User: The target is a CMP/dCMP-type deaminase domain-containing protein: MTDHGYFLKKALEVAKRSLDKGNLPFGCIMTGPDDIILLEGENTVITDQNRIAHCEINLIRQLSSEVDLHFLEHCTLYASTEPCAMCAGAIFWSGIGTVVYALGKDAYHHIAGTCDPAHRLDMPVRRLLEQGGRSMTVLGPLLEEEAIACYEKWTGEKR

The starting minibinder is: SFAEELVEEMLEEFEESFQNMFPDAPEEEVEELVEEQKEELADAVEEYFGEVTSGELTEEQQEKRKELASKVMKNMVFKYQRRRKR

Predicted complex (target, then binder):
Amino acid sequence: MTDHGYFLKKALEVAKRSLDKGNLPFGCIMTGPDDIILLEGENTVITDQNRIAHCEINLIRQLSSEVDLHFLEHCTLYASTEPCAMCAGAIFWSGIGTVVYALGKDAYHHIAGTCDPAHRLDMPVRRLLEQGGRSMTVLGPLLEEEAIACYEKWTGEKR
Amino acid sequence: SFAEELVEEMLEEFEESFQNMFPDAPEEEVEELVEEQKEELADAVEEYFGEVTSGELTEEQQEKRKELASKVMKNMVFKYQRRRKR
């Protein structure tokens, strides 16, 4: 049985690396069918000066179209925070079969202070992916208290 | 030795998993890529499992085995895809 908590903690470690480098605190990993980590993605919005350089986008950009789709159907993407609508679409097109996330978007916006609707693209990842033509598994939120701890440094930087 | 047998077992697992991920990859390229990992893997396996005398790993040791496998597989995927773009 796959220990989703273990891999979510790995995604949170990637998110911490993003924050330590001065980016937004988001990270993700992809595991294969044998629970081996194959790819990691950091947020690089600040360091790449690219507003769409989300961790999920960065991970999926590393993924060659030569990778077998049946293999990808048994892969899992673990995200530190619920993927936004852009990233959910990228995950759909990638062929990855399962998405697991730690912190939900509502909880994230509360922590980040971005509750203003002008700063949100509100579409639950599960709702968006259910509109797709292929079956996908979405699990989350999970380990929210540990995910929140990962964001403490980020919210405290307003001092 | 146990460590030597573990290295060979892991290399076979990498080759199989990699070929499943990239079914069109030429077998010779996959074999070469796997062989490139052997020395570093052997060093890591000796460091972490060199004193193991039983064929059965603890949960902590199995977790370490998976961490090593993840490092190798990530490197193989990165190298393979970079080479094909060139």
């Amino acid at each position: 049985m796959t220990d989703h908590g273990y891999f979510l903690k790995k995604a949170l470690e990637v998110a911490k690396r993003s924050l330590d480098k001065g980016n937004l605190p988001f990270g993700c990993i992809m595991t294969g069918p044998d629970d081996i980590i194959l790819l990691e993605g950091e947020n690089t919005v600040i360091t790449d000066q690219n507003r769409i350089a989300h961790c999920e986008i960065n991970l999926i950009r590393q993924l060659s179209s030569e990778v077998d789709l049946h293999f990808l159907e048994h892969c899992t993407l673990y995200a530190s925070t619920e993927p936004c609508a852009m990233c959910a679409g990228a995950i759909f097109w990638s062929g990855i079969g399962t998405v697991v996330y730690a912190l939900g978007k509502d909880a994230y916006h509360h922590i980040a202070g971005t509750c203003d609707p002008a700063h949100r693209l509100d579409m639950p990842v599960r709702r968006l992916l259910e509109q797709g033509g292929r079956s996908m598994t979405v699990l989350g939120p999970l380990l929210e208290e540990e995910a929140i701890a990962c964001y403490e440094k980020w919210t405290g930087e307003k001092r | 030795s146990f460590a030597e047998e573990l290295v060979e077992e892991m290399l076979e697992e990498f080759e199989e998993s990699f070929q499943n991920m990239f079914p069109d990859a030429p077998e010779e390229e996959v074999e070469e890529l796997v062989e490139e990992q052997k020395e570093e893997l052997a060093d890591a396996v000796e460091e972490y499992f060199g004193e193991v005398t039983s064929g059965e790993l603890t949960e902590e040791q199995q977790e370490k085995r998976k961490e090593l496998a993840s490092k190798v597989m990530k490197n193989m995927v990165f190298k393979y895809q970079r080479r094909r773009k060139r």

All structures and outcomes here come from prediction rather than measurement.

Does mutating the binder from K to F at position 74 and R to Q at position 84 make it stick better?

Expert: No, predicted binding is far worse. In the parent sequence, K74 on helix 3 lies against target I37 and L38 and forms a salt bridge with E40, while binder R84 pairs with target E66. Neither replacement is charged, which may explain why the variant cannot be placed reliably on the target.

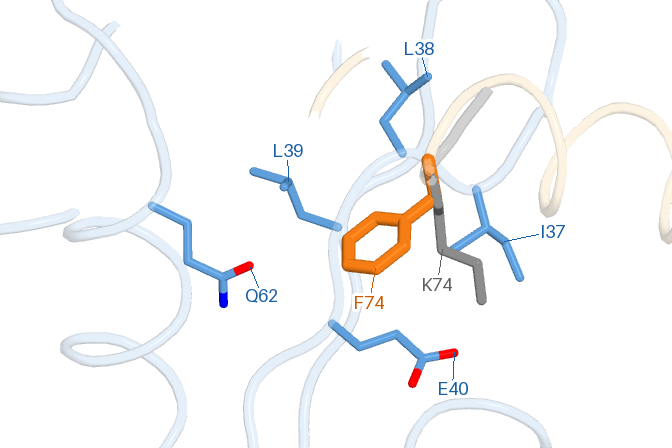
K to F at position 74 is overlaid on the parent pose, with the old side chain gray, the new one orange, and target residues including I37, L38 and E40 blue. Throughout, dashed lines are the polar contacts of just the one model drawn; the text counts only contacts that most of the models share.

User: Choose one label for F to W at position 22 with K to V at position 74: beneficial, detrimental or neutral.

Expert: Detrimental, with a large predicted loss and no dependable bound structure. The binder's loop residue F22 rests on target E66 and V67. Tryptophan may be too bulky there, and valine cannot replace the salt bridge to target E40.

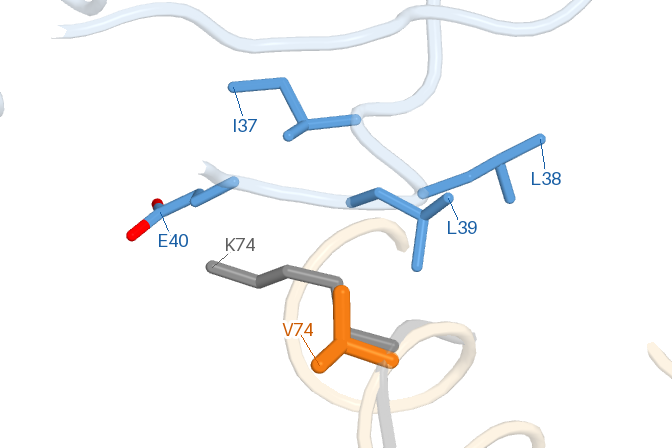
K to V at position 74 is overlaid on the parent pose beside target I37 through E40.

User: Is S to Y at position 70 with R to K at position 84 harmful or helpful?

Expert: Very harmful, apparently: no clear binding mode is predicted. Binder S70, on helix 3, sits against target I37 and hydrogen-bonds to its backbone, where a large ring may not fit. Lysine keeps the charge facing target E66 but has less reach than arginine.

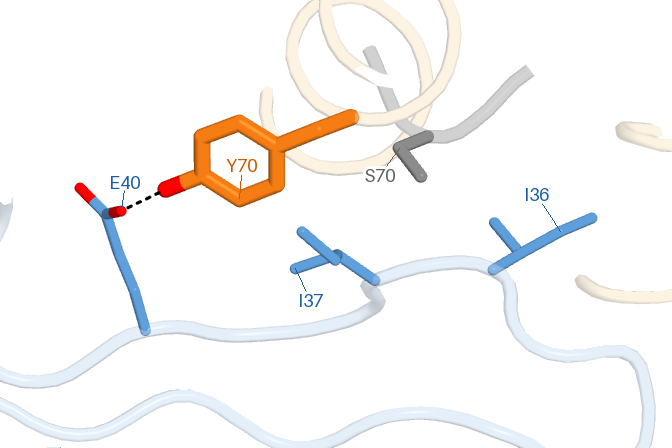
S to Y at position 70 is shown with target I36, I37 and E40.

User: Do M to Q at position 73 and Q to I at position 81 improve binding?

Expert: No, modelled binding is much worse, and the binder's placement becomes uncertain. Its M73 packs against target I36 and L38, a greasy patch likely to suit glutamine poorly. Its Q81 hydrogen-bonds to the backbone of target Q62 and S64, which an isoleucine side chain cannot do.

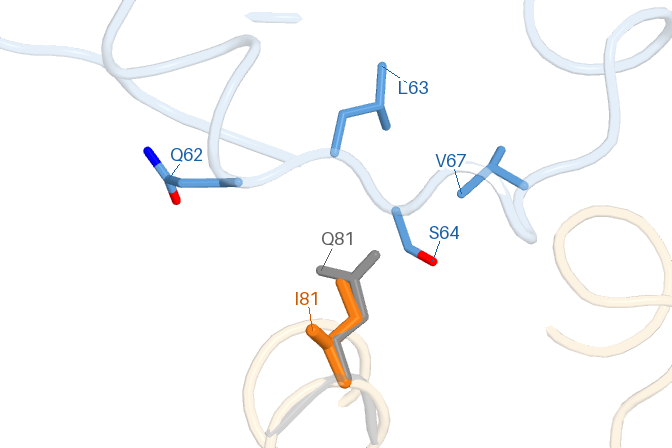
Q to I at position 81 is overlaid on the parent pose near target Q62 and S64.

User: Which label fits S to Q at position 70 with Q to A at position 81?

Expert: Detrimental, by a wide predicted margin, with no trustworthy pose. Glutamine may be too long to reproduce serine's bond to target I37, and alanine lacks the amide that reaches the backbone of target Q62 and S64.

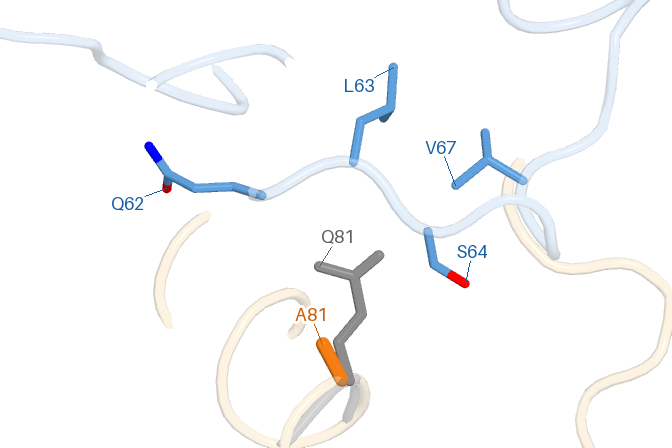
Q to A at position 81 is overlaid on the parent pose near target Q62 and S64.

User: Do P to E at position 23 and E to P at position 63 harm or help?

Expert: They harm predicted binding greatly, leaving the complex unresolved. The binder's loop residue P23 touches target D68, which could repel a glutamate. Binder E63 leans on target Y6, and proline there may distort helix 3.

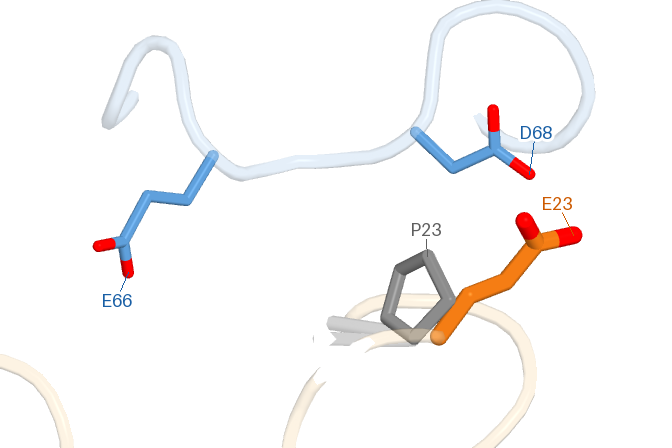
P to E at position 23 appears with target E66 and D68.

User: Does the binder stick better with E to M at position 63 and A to F at position 69?

Expert: No, predicted binding is worse. Binder M63 loses glutamate's contact with target Y6 and finds no steady substitute. Binder F69 touches target I36 as alanine does, so its extra bulk gains no new partner.

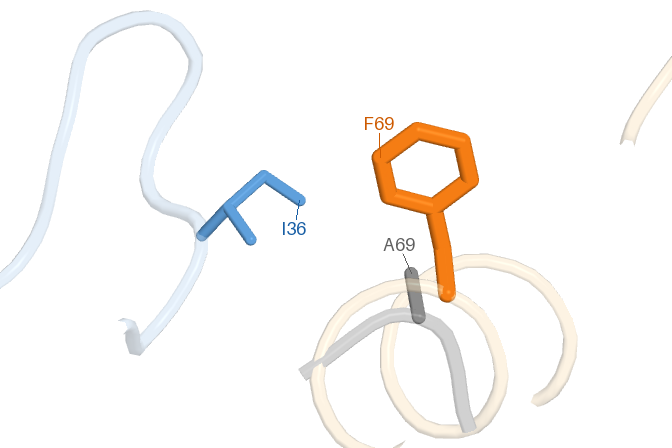
A to F at position 69 appears beside target I36.

User: How would you label K to V at position 66 with S to M at position 70?

Expert: Detrimental, strongly so in the prediction, with no reliable docking. Binder K66 only grazes target D35 and I36, though valine may weaken its helix. Methionine gives up the hydroxyl that bonds to target I37. Either mutation could be responsible.

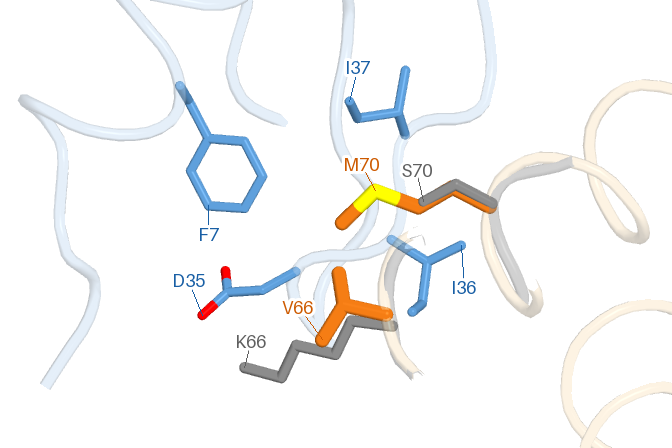
S to M at position 70 and K to V at position 66 are overlaid on the parent pose near target D35, I36 and I37.

User: Is S to I at position 17 with K to R at position 74 harmful or helpful?

Expert: Helpful, the prediction suggests, and this variant becomes the parent sequence. On helix 1, S17 merely brushes target D34 and F71, whereas hydrophobic I17 packs against F71. Binder R74 keeps the salt bridge to target E40 and extends packing from I37 and L38 to L39 and E40. The trial does not separate the two contributions.

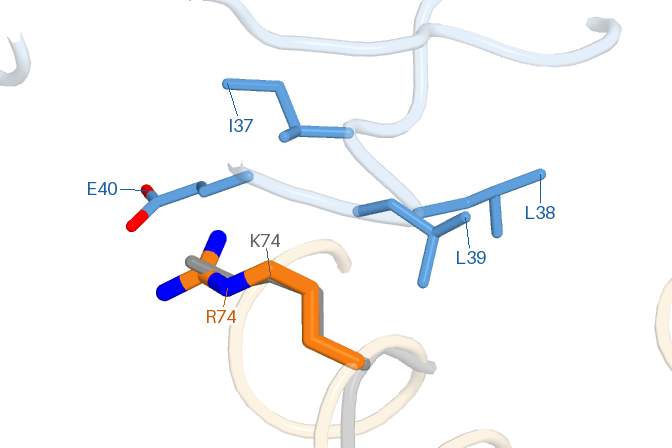
K to R at position 74 is shown with target I37 through E40.

User: Do F to Y at position 22 and S to A at position 70 strengthen binding?

Expert: No, computed binding is far worse. Binder Y22 trades target E66 and V67 for contact with S64 and a hydrogen bond to the Q62 backbone. Binder A70 still touches target I37 but loses the hydrogen bond. Binder R74 also parts from target I37, and binder Q81 from target S64, suggesting a shifted interface.

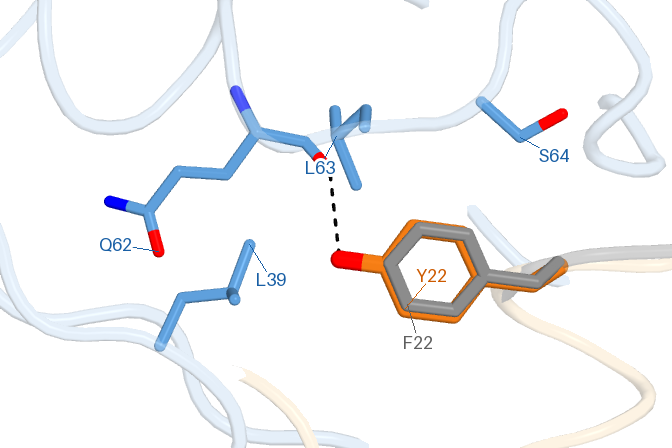
F to Y at position 22 is shown near target Q62 and S64, with the parent overlaid on the new pose.

User: On the current parent sequence, is S to Q at position 70 with Q to A at position 81 beneficial, detrimental or neutral?

Expert: Detrimental again, with a large predicted loss and no settled pose. Binder I17 and R74 seemingly cannot compensate for replacing the side chains that bond to the backbone of target I37, Q62 and S64.

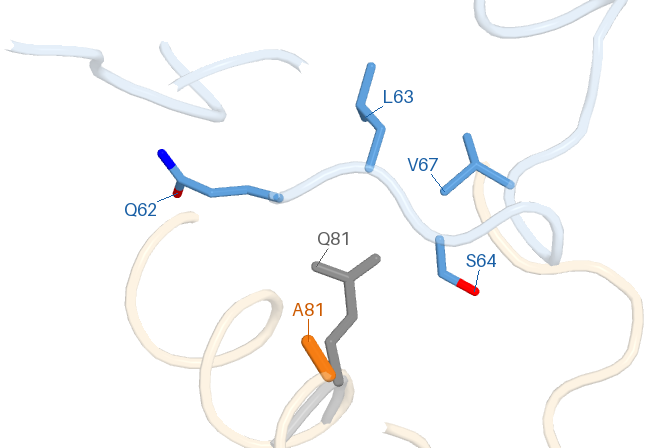
Q to A at position 81 is overlaid on the parent pose beside target Q62 through S64.

User: Does S to N at position 70 with R to H at position 74 help or harm?

Expert: It appears very harmful, with no convincing complex predicted. Asparagine can donate a hydrogen bond but may not match serine's geometry at target I37. Histidine, shorter than arginine and mostly uncharged, probably pairs poorly with target E40.

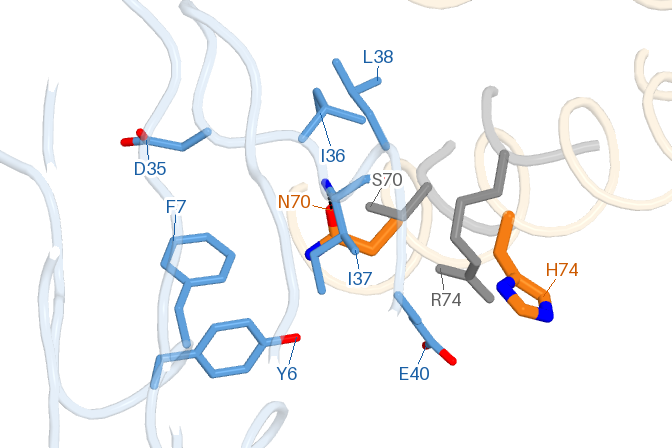
R to H at position 74 and S to N at position 70 appear with target I37, L38 and E40.

User: Is binding better with E to Q at position 63 and Y to R at position 80?

Expert: No, predicted binding stays roughly level, so the parent sequence stands. Binder Q63 keeps touching target Y6 and adds a hydrogen bond to it, as does binder E67. Binder R80 forms a salt bridge with target E66, which Y80 hardly reaches, and binder I17 meets target P33. Binder Q81 loses its hold on target S64, possibly offsetting these gains.

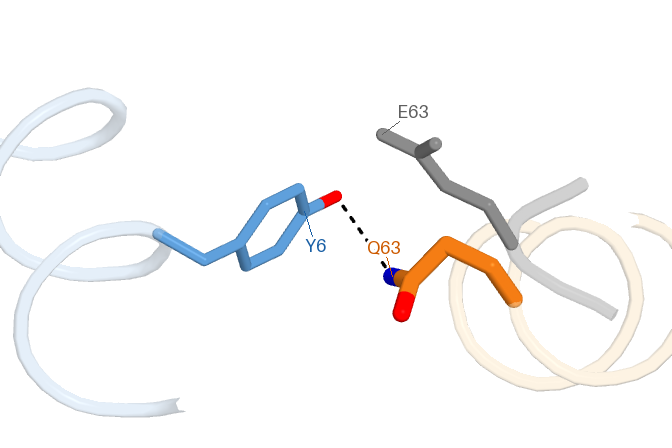
E to Q at position 63 is shown beside target Y6.

User: Choose a label for N to E at position 20 with V to I at position 77.

Expert: Beneficial in the prediction, so both mutations join the parent sequence. E20 on helix 1 rests on target F71, as N20 does. On helix 3, V77 only skims target L39, while the larger I77 packs against target L38, plausibly filling hydrophobic space. Binder I17 and A69 also gain contact with target P33 and I36, respectively.

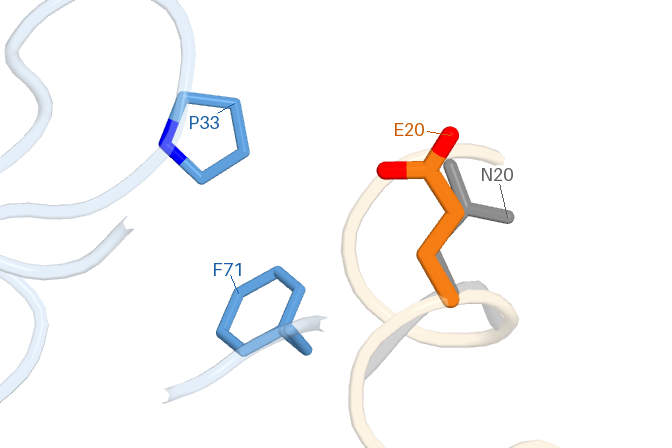
N to E at position 20 appears with target P33 and F71.

User: Is T to E at position 53 with Q to N at position 81 harmful or helpful?

Expert: Helpful, by prediction, and both carry forward. Binder loop position 53 has no stable target contact before or after. The shorter N81 keeps the backbone bond to target Q62 but releases S64. Binder I77 gains packing against target L39, and binder Y80 hydrogen-bonds to target E66, against which binder R84 stops packing while keeping its salt bridge. These exchanges do not clearly explain the gain.

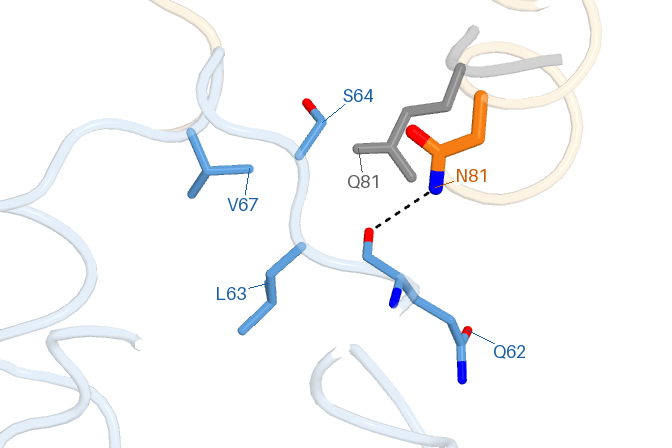
Q to N at position 81 is shown with target Q62 and S64.

User: Which design is best overall, and what does this target want?

Expert: The best design, predicted to bind far better than the start, is: SFAEELVEEMLEEFEEIFQEMFPDAPEEEVEELVEEQKEELADAVEEYFGEVESGELTEEQQEKRKELASKVMRNMIFKYNRRRKR

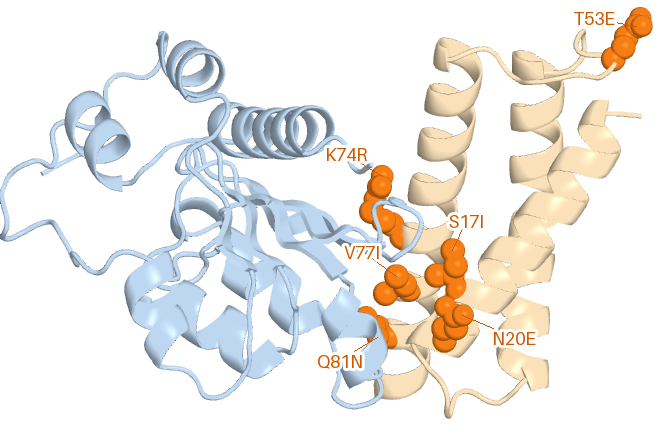
The whole complex shows the target in pale blue and the binder in pale orange, with mutated side chains as orange spheres.

It carries I17, E20, E53, R74, I77 and N81. These arrive in pairs, so none earns individual credit.

The predictions favor hydrophobic packing on two patches. Binder A69, M73 and I77 cover target I36, L38 and L39. Binder I17, M21 and F22 cover target V67 and F71, with M21 also bonding backbone to backbone with target D68.

Around these patches, they favor complementary charges: binder E67, R74 and R84 opposite target K10, E40 and E66, respectively. They also favor hydrogen bonds to the target's backbone, from a small serine at binder position 70 to I37 and an amide at binder position 81 to Q62.

They argue against replacing binder S70, removing the positive charge at 74, enlarging F22 or making 81 nonpolar. Every such variant fares far worse, although each carries a second mutation that may share the blame.